# Substitutions in an antibody Fv directed at Rof

The target was the transcriptional antiterminator Rof from Methylotuvimicrobium.

Target sequence: MKNQPIACEFHDYIEIACMYGYRVKLMLTEHRIVEGKATDILTEQDKREFLVIDNGERQKVELSEIVEMETRTPGAKFQNIRFK

Starting Fv, numbered sequentially along each chain: VH: EVQLVESGGGLVKPGGSLRLSCAASGFTISIYAMHWVRQAPGKGLEWVSSISGAFGDIYYADSVKGRFTISRDNSGNSLFLQMNSLRVEDTAVYYCARTNYYYSSGSDPSNNFNWGQGTLVTVSS VL: QSVLTQTPSASGTPGQRVTISCSGSRSNMESVTIYWFQQFPGAAPQLLIYRNNRRASGVPARFSGSKSDTSASLAISGLRSEDEAHYYCAATVFSKPVWVFGGGTKVTVL

Backbone model:
């Protein structure tokens, strides 16, 4: 599996989502979906970055696996960001 | 252990109504996609309806749209299917199902699709 | 509308390899992920393969799945009498929990 960092522009969208606590629907590789509130970005020892989603459980989503992020928060600064 | 137990099936006349229930245990119902899938006697599986995880978006097969209503009670950890204007072709075993849509590097302790045991709905005059 | 087509039956003797196909149009197959379910008479279906080619917990390695742009396949190597069942493919749309099931394949062990 190739670990490729995402473009700075896409990282900025994720940071904004965490800053304002946006409710997001993430479409991931292998046709997976995660829904919930964006709360944090974590970096692990191997430098992989994860978006933390709270939906009643605390879930980590590796940034390199995000295909699209849809915001569901009313008044959000963006609506749909396609990463890949 | 994930468990799904359906109830509420029975015999009903065409045009009648039934409400199916699915009691969920071993997981929090509100964060998973939940489904109703039916199987007419001697026939294959047919998707009926789904409700998505945390956001609760609702989807229906064309054959039931306008007649069936999916809902859930998060505090009671239960899924429901209100079936109105029932037709003979709605006769089937109705299964409750769960899909795990999580991405996890190892936090999903179960397989990605779980079935209940089904409840029989018979629509007959 | 279901557009997944399965052959109605397949058979083999113990030890043989049996392959079940599940086909749809190219546009239908490109945006979906494939699941396989096993159903014994009188029982609820059980998950066998998820996300095209991953075995569910407890499923023997003799079961394998694959997917192309137009079709998906389930292979049973080393066929055993307990594999006699109906097998269903199902597809889900990438962005929504909407499902389409194939018509099912009855596998008979001779």
């Amino acid at each position: 599996m190739k670990n490729q960092p995402i473009a700075c522009e896409f990282h900025d969208y994720i940071e904004i989502a965490c800053m304002y606590g946006y409710r997001v629907k993430l479409m991931l590789t292998e046709h997976r979906i995660v829904e919930g509130k964006a709360t944090d970005i974590l970096t692990e020892q191997d430098k992989r970055e994860f978006l933390v989603i709270d939906n009643g459980e605390r879930q980590k989503v590796e940034l390199s696996e995000i295909v699209e992020m849809e915001t569901r928060t009313p008044g959000a600064k963006f609506q749909n960001i396609r990463f890949k | 252990e994930v468990q799904l137990v359906e109830s509420g099936g029975g015999l009903v006349k065409p045009g009648g109504s039934l409400r199916l229930s699915c009691a969920a245990s071993g997981f929090t119902i509100s964060i998973y996609a939940m489904h109703w899938v039916r199987q007419a006697p001697g026939k294959g599986l047919e998707w009926v309806s789904s409700i998505s995880g945390a956001f609760g978006d609702i989807y229906y097969a064309d054959s039931v749209k306008g007649r069936f209503t999916i809902s859930r009670d998060n505090s009671g950890n239960s899924l429901f299917l209100q079936m109105n204007s029932l037709r003979v072709e709605d006769t089937a075993v109705y299964y409750c199902a769960r899909t795990n849509y999580y991405y996890s590097s190892g936090s999903d302790p179960s397989n990605n699709f779980n079935w209940g045991q089904g409840t029989l709905v018979t629509v007959s005059s | 509308q279901s557009v997944l087509t399965q052959t109605p039956s397949a058979s083999g003797t113990p030890g043989q390899r049996v392959t079940i196909s599940c086909s749809g149009s190219r546009s239908n197959m490109e945006s979906v992920t494939i699941y396989w379910f096993q159903q014994f008479p009188g029982a609820a279906p059980q998950l066998l393969i998820y996300r095209n080619n991953r075995r569910a917990s407890g499923v023997p390695a003799r079961f394998s799945g694959s997917k192309s742009d137009t079709s998906a396949s389930l292979a049973i190597s080393g066929l055993r009498s307990e594999d006699e069942a109906h097998y269903y493919c199902a597809a889900t749309v990438f962005s929504k929990p909407v499902w389409v099931f194939g018509g099912g394949t009855k596998v008979t062990v001779l």

All structures and effects on binding came from a predictive model's assessment of the interface, and none was measured.

## The heavy-chain loops and neighbouring light-chain positions

The first mutant changed heavy-chain Ser52 to Asn, Tyr102 to Ser and Ser104 to Ala, and ranked worse than the starting design, which remained the template for further substitutions. Tyr102 had hydrogen-bonded to target Glu57 and packed against Gln59, while the serines made little contact. The mutant could not be placed confidently. Losing the ring's reach was a plausible cause, though not an isolated one.

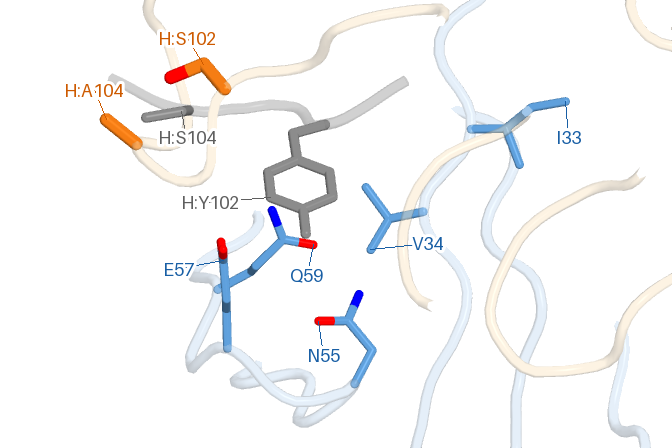
Heavy-chain Tyr102 to Ser and Ser104 to Ala, overlaid on the template pose near target Glu57 and Gln59, with old side chains gray, new ones orange and target residues blue. Throughout, dashed lines are the polar contacts of just the one model drawn; the discussion ignores those that don't recur across predictions.

With heavy-chain Ile31 to Ser and Gly53 to Phe, predicted affinity fell. Ile31 had rested against target Asn55 and Glu57, and Gly53 had grazed Glu35. No reliable pose emerged, perhaps because serine offered less packing surface or because phenylalanine crowded CDR-H2.

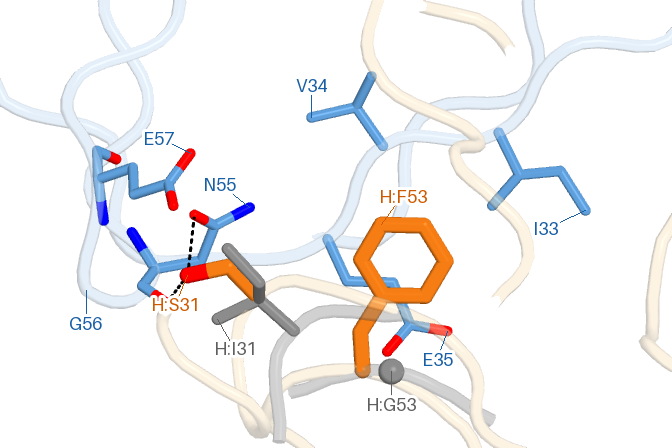
Heavy-chain Ile31 to Ser and Gly53 to Phe, near target Glu35, Asn55 and Glu57.

Heavy-chain Asp57 to Thr, paired with light-chain Arg54 to Val, scored below the template. The original residues had formed salt bridges with target Arg72 and Glu30, respectively. Neither neutral replacement could supply such a bridge, which may explain why the pose became uncertain.

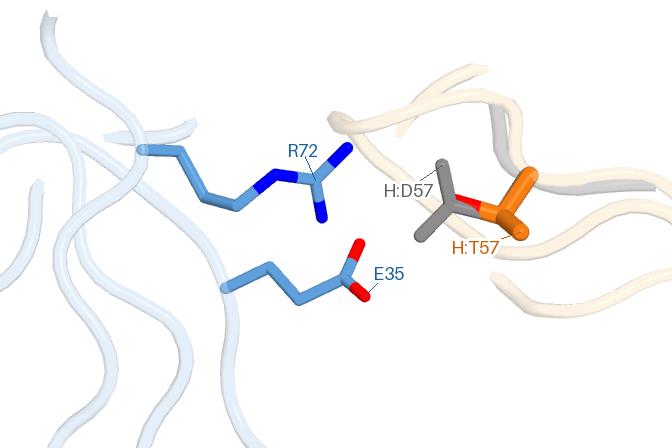
Heavy-chain Asp57 to Thr, overlaid on the template pose beside target Glu35 and Arg72.

The next mutant combined heavy-chain Tyr32 to Lys and Tyr101 to His with light-chain Ser31 to Thr, and computed binding went down. Tyr101 had packed against target Ile33 and shared a backbone hydrogen bond with it; the other positions only skimmed target Glu57 and His31. Without a dependable structure, the loss could not be traced to any one substitution.

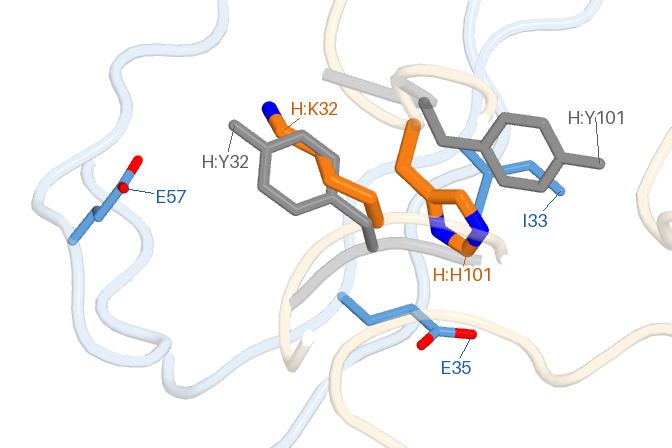
Heavy-chain Tyr101 to His and Tyr32 to Lys, near target Ile33, Glu35 and Glu57.

Heavy-chain Phe55 to Gly, made alone, ranked worse. The phenylalanine had lain against target Arg23, Val24, Lys25, Glu35, Gly36 and Arg72, with its backbone hydrogen-bonded to Glu35. Long charged side chains have hydrocarbon stems on which a ring can rest, and removing that packing probably explains why the Fv was no longer placed with confidence.

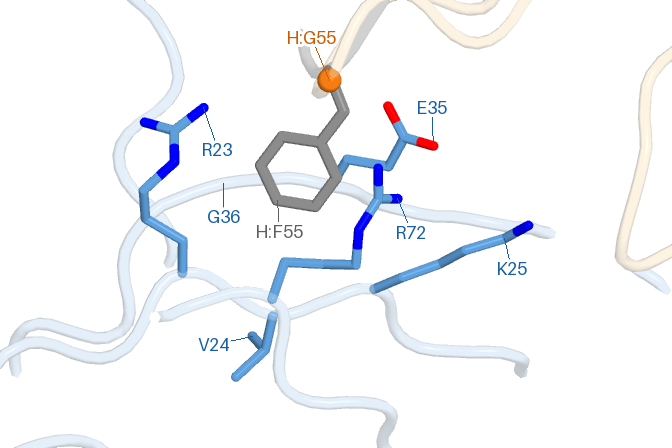
Heavy-chain Phe55 to Gly, overlaid on the template pose among target Arg23, Lys25, Glu35 and Arg72.

## CDR-H3 and its surroundings

Heavy-chain Tyr101 to His with light-chain Pro97 to Asp raised predicted affinity, and this mutant became the template. Histidine preserved the packing and backbone hydrogen bond with target Ile33, while light-chain position 97 made no steady contact in either form. Heavy-chain Tyr102 gained packing against target Glu35, and light-chain Phe94 against target Arg32 and Ile33, although heavy-chain Ile31 lost touch with target Glu57. The benefit may therefore have been indirect, and could have come from either substitution.

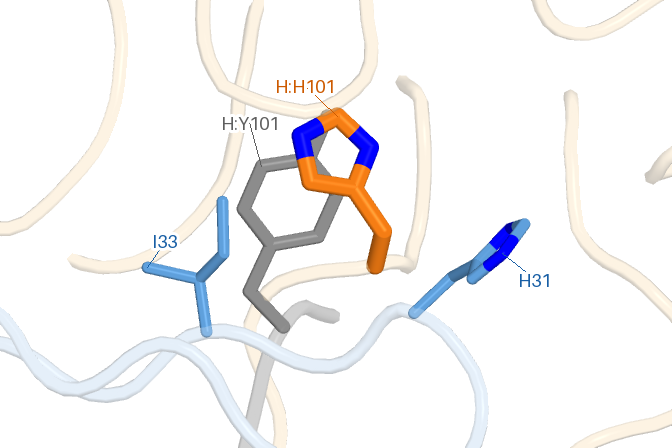
Heavy-chain Tyr101 to His, beside target His31 and Ile33.

Changing heavy-chain Phe55 to Glu and His101 to Gln sent computed binding sharply down. The rings that had covered target Val24 and Ile33 were both gone, and no convincing pose remained. A new carboxylate near target Glu35 may have added repulsion, despite the basic residues nearby.

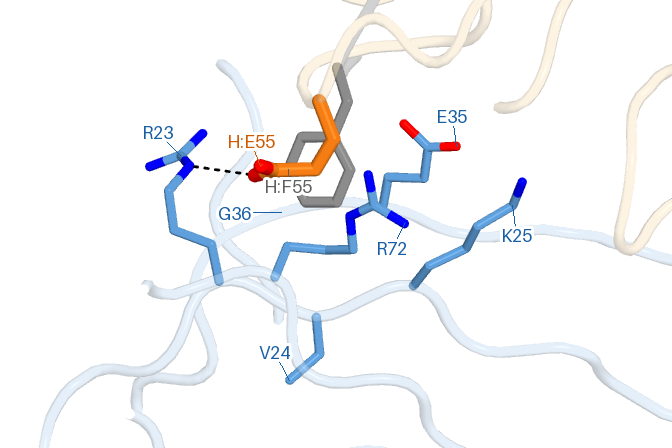
Heavy-chain Phe55 to Glu, among target Arg23, Lys25, Glu35 and Arg72.

On its own, heavy-chain Ser105 to Asp scored below the template. Serine had brushed target Arg32, Lys60, Glu62 and Glu65, whereas aspartate held no steady contact. Some contacts formed elsewhere, but heavy-chain Tyr102 lost its packing against target Glu35 and light-chain Arg51 its hydrogen bond to the target Glu30 backbone. These mixed changes gave no clear explanation.

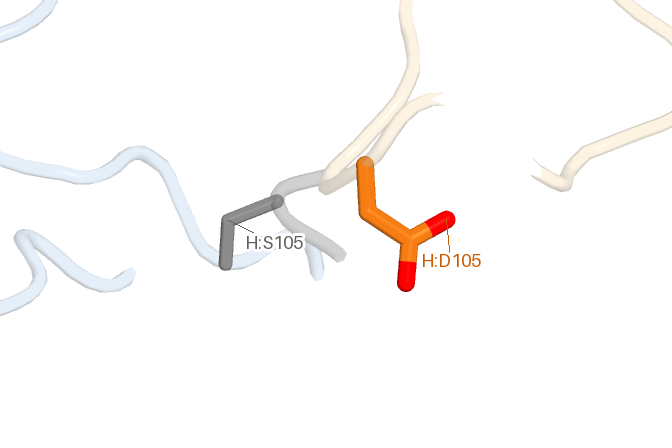
Heavy-chain Ser105 to Asp, with the template overlaid on the new pose and no target residue close enough to draw.

Heavy-chain Asp57 to Asn and Ser104 to Ala together made the Fv far less likely to bind, by the model. Asp57 had paired with target Arg72, and the Ser104 backbone had hydrogen-bonded to target Arg32. Because alanine can retain a backbone bond while asparagine lacks the charge, the salt bridge was the likelier loss, although no trustworthy pose was available to confirm this.

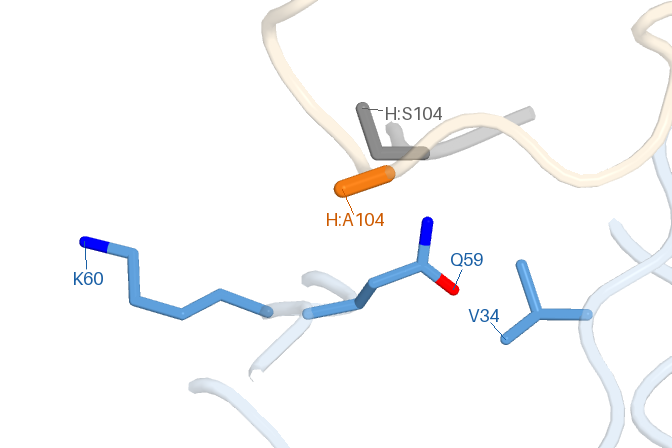
Heavy-chain Ser104 to Ala, near target Val34, Gln59 and Lys60.

A mutant bearing heavy-chain Gly53 to Arg, heavy-chain Tyr102 to Trp and light-chain Arg51 to Lys ranked far worse. In the template, Gly53 lay at the edge of target Glu35, Tyr102 packed against target Ile33 and Glu35, and Arg51 engaged target Glu30 and His31. Added heavy-chain bulk or the loss of arginine's broad hydrogen-bonding group could each have left the pose unresolved.

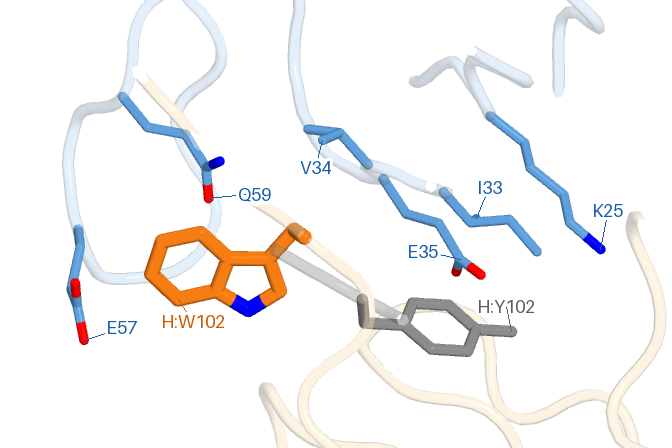
Heavy-chain Tyr102 to Trp, near target Ile33, Glu35 and Gln59.

## The aromatic contacts and the interface rim

Light-chain Phe94 to Tyr left predicted affinity about the same and was not carried forward. Tyrosine kept the packing against target Met27, His31 and Ile33, though not Arg32. This site apparently accommodated a hydroxyl without profiting from it.

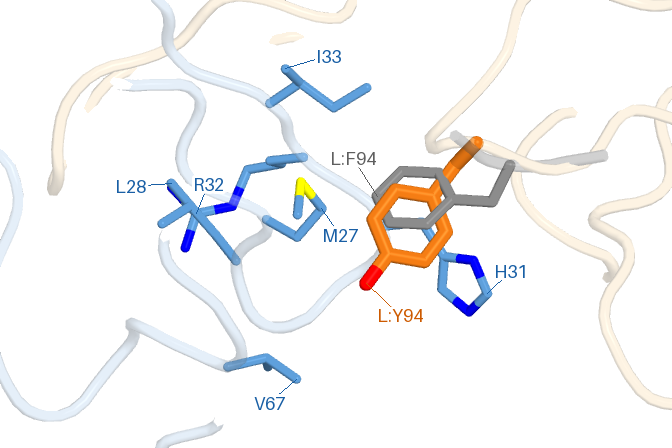
Light-chain Phe94 to Tyr, against target Met27, His31 and Ile33.

After heavy-chain Ile31 to Tyr and Gly106 to Lys, predicted affinity fell steeply. Ile31 had packed against target Asn55, and Gly106 had only just reached target Arg32 and Glu65. The model found no secure arrangement, possibly because the larger side chains did not fit or because CDR-H3 needed glycine's flexibility.

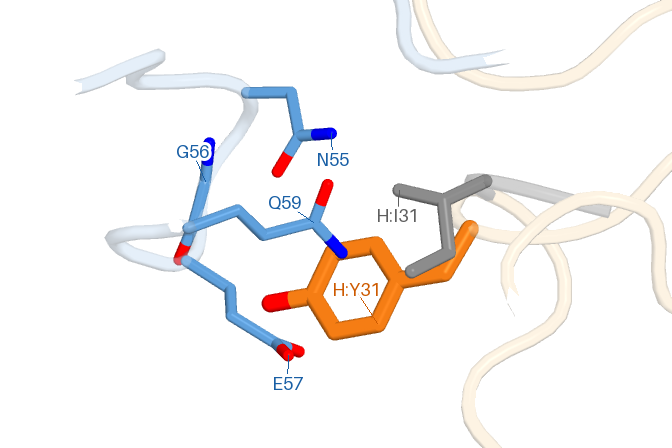
Heavy-chain Ile31 to Tyr, near target Asn55, Glu57 and Gln59.

Heavy-chain Ser105 to Asp with light-chain Val32 to Ile scored above the template and replaced it. Asp105 again made no steady contact, but Ile32 lightly touched target His31, which valine had not. Heavy-chain Ser52 and the Gly53 backbone gained hydrogen bonds to target Glu35, while heavy-chain His101 lost its backbone pairing with target Ile33. Since Asp105 alone had ranked worse on the same template, the isoleucine made the difference in this pairing, perhaps by subtly reseating the Fv.

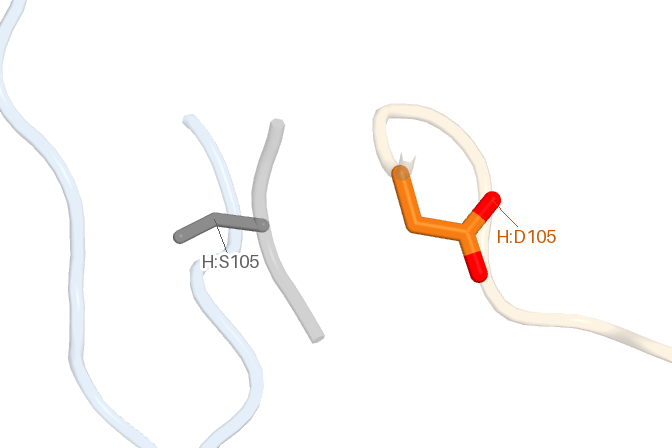
Heavy-chain Ser105 to Asp, with the preceding design overlaid on the new pose and no target residue within drawing range.

The single substitution of heavy-chain Phe55 to Tyr scored far below the new template. Phenylalanine had still occupied the patch between target Arg23, Lys25, Glu35 and Arg72, and one added hydroxyl was enough to make the pose unreliable. Together with the glycine result, this suggested a close-fitting site that favored a ring but lacked room or a partner for a polar tip.

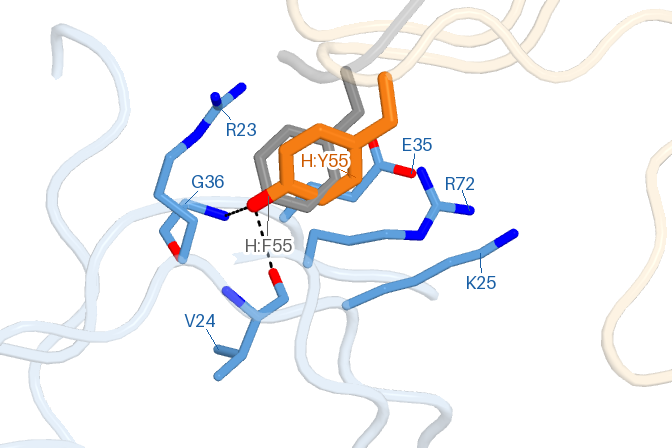
Heavy-chain Phe55 to Tyr, among target Arg23, Val24, Glu35 and Arg72.

## CDR-L3, CDR-H3 and the charged contacts

For light-chain Ser95 to Gly, computed binding went up, and the substitution was kept. Glycine retained the backbone hydrogen bond to target Lys25 and gave up serine's packing against Met27. The contacts alone did not explain the gain, though greater backbone freedom may have eased the fit of CDR-L3.

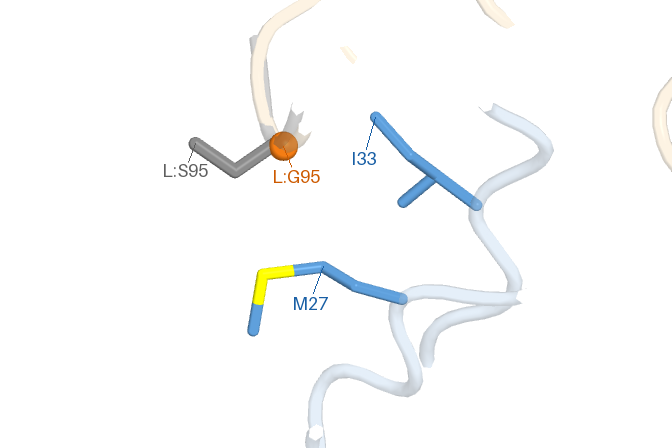
Light-chain Ser95 to Gly, near target Met27 and Ile33.

Heavy-chain Ser104 to Thr, Asp105 to Ser and Pro109 to Asp jointly ranked better and formed the next template. Thr104 made slight new contact with target Arg32 and Glu65, position 105 lost a salt bridge it had by then formed with target Lys60, and position 109 had no steady contact before or after. Heavy-chain His101 and Tyr102 gained hydrogen bonds to target Arg32 and Asn55, respectively, while light-chain Arg51 lost a salt bridge to target Glu30. A reshaped CDR-H3 may have outweighed the lost charge pairs, but no single substitution could be credited.

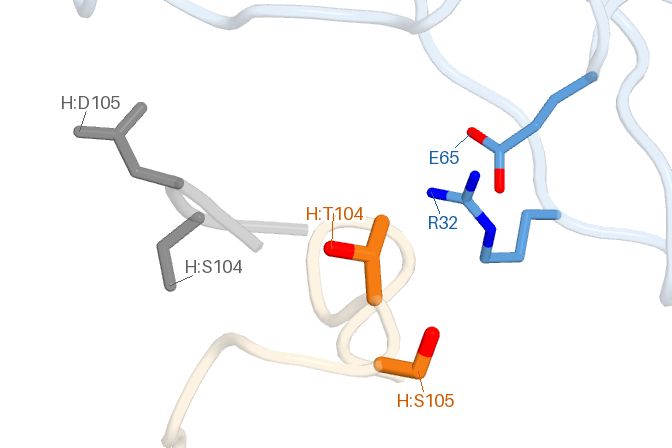
Heavy-chain Ser104 to Thr and Asp105 to Ser near target Arg32 and Glu65, with the preceding design overlaid on the new pose.

Combining heavy-chain Ile31 to Asn with light-chain Gly95 to Tyr made binding far less likely, by the model. Asn31 only grazed target Asn55, where isoleucine had packed against both Asn55 and Glu57. Tyr95 gained packing against target Met27, His31 and Ile33 and a hydrogen bond to the Leu28 backbone. However, the pose shifted, and heavy-chain Ser52, Gly53 and Ala54 lost contacts with target Glu35, suggesting that the local gains came at the expense of CDR-H2.

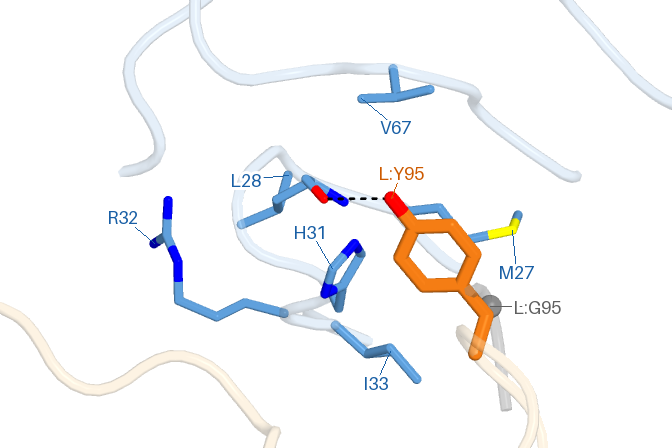
Light-chain Gly95 to Tyr, near target Met27, Leu28, His31 and Ile33.

Heavy-chain Asp57 to Leu with light-chain Arg51 to Tyr ranked far worse. Asp57 had bridged to target Arg72, and Arg51 had packed against target Glu30 and Arg32. Each had also sat near a like charge, target Glu35 and Arg32 respectively, yet the neutral replacements yielded no well-defined complex. Any relief of repulsion was presumably outweighed by lost attraction or poor fit.

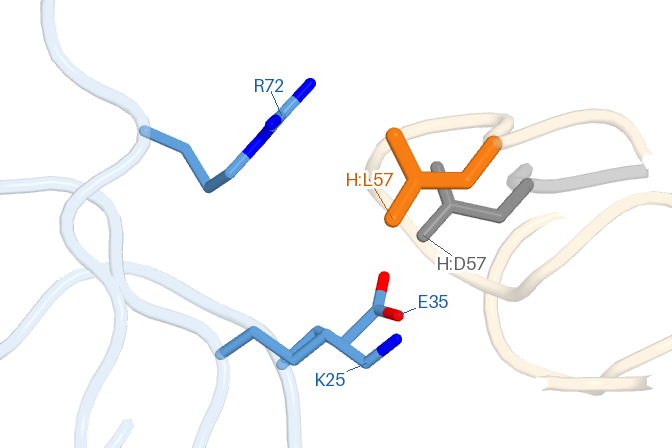
Heavy-chain Asp57 to Leu, near target Lys25, Glu35 and Arg72.

## The interface as a whole

The best design carried heavy-chain Tyr101 to His, Ser104 to Thr and Pro109 to Asp, with light-chain Val32 to Ile, Ser95 to Gly and Pro97 to Asp. It ranked far better than the starting Fv, and its interface was predicted with confidence.

Final sequence: VH: EVQLVESGGGLVKPGGSLRLSCAASGFTISIYAMHWVRQAPGKGLEWVSSISGAFGDIYYADSVKGRFTISRDNSGNSLFLQMNSLRVEDTAVYYCARTNHYYTSGSDDSNNFNWGQGTLVTVSS VL: QSVLTQTPSASGTPGQRVTISCSGSRSNMESITIYWFQQFPGAAPQLLIYRNNRRASGVPARFSGSKSDTSASLAISGLRSEDEAHYYCAATVFGKDVWVFGGGTKVTVL

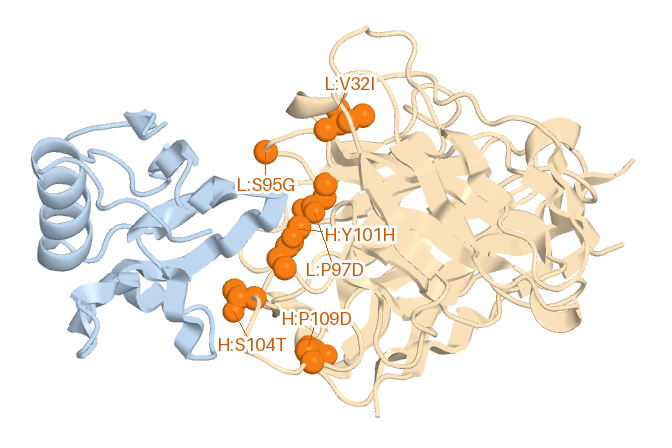
The final complex, with the target pale blue, the Fv pale orange and side chains that differ from the start as orange spheres.

The predictions favor a binder whose CDR-H2 surrounds target Glu35 with hydrogen bonds from small residues at heavy-chain positions 52 to 54, sets Phe55 on the adjacent patch, and offers Asp57 to target Arg72. Elsewhere on the heavy chain, they favor aliphatic Ile31 against target Asn55 and Glu57, and rings at positions 101 and 102 along target Arg32 to Val34. On the light chain, they support arginines at 51 and 54 beside target Glu30, isoleucine at 32, either phenylalanine or tyrosine at 94 against target Met27 and His31, and glycine at 95.

The clearest change to avoid is replacement of heavy-chain Phe55, even by tyrosine. Neutralizing heavy-chain Asp57, or adding bulk at heavy-chain position 53 or light-chain position 95, also appears unfavorable, although that evidence came only from combined substitutions. The model favors keeping the main contacts intact and making modest adjustments in the loops around them.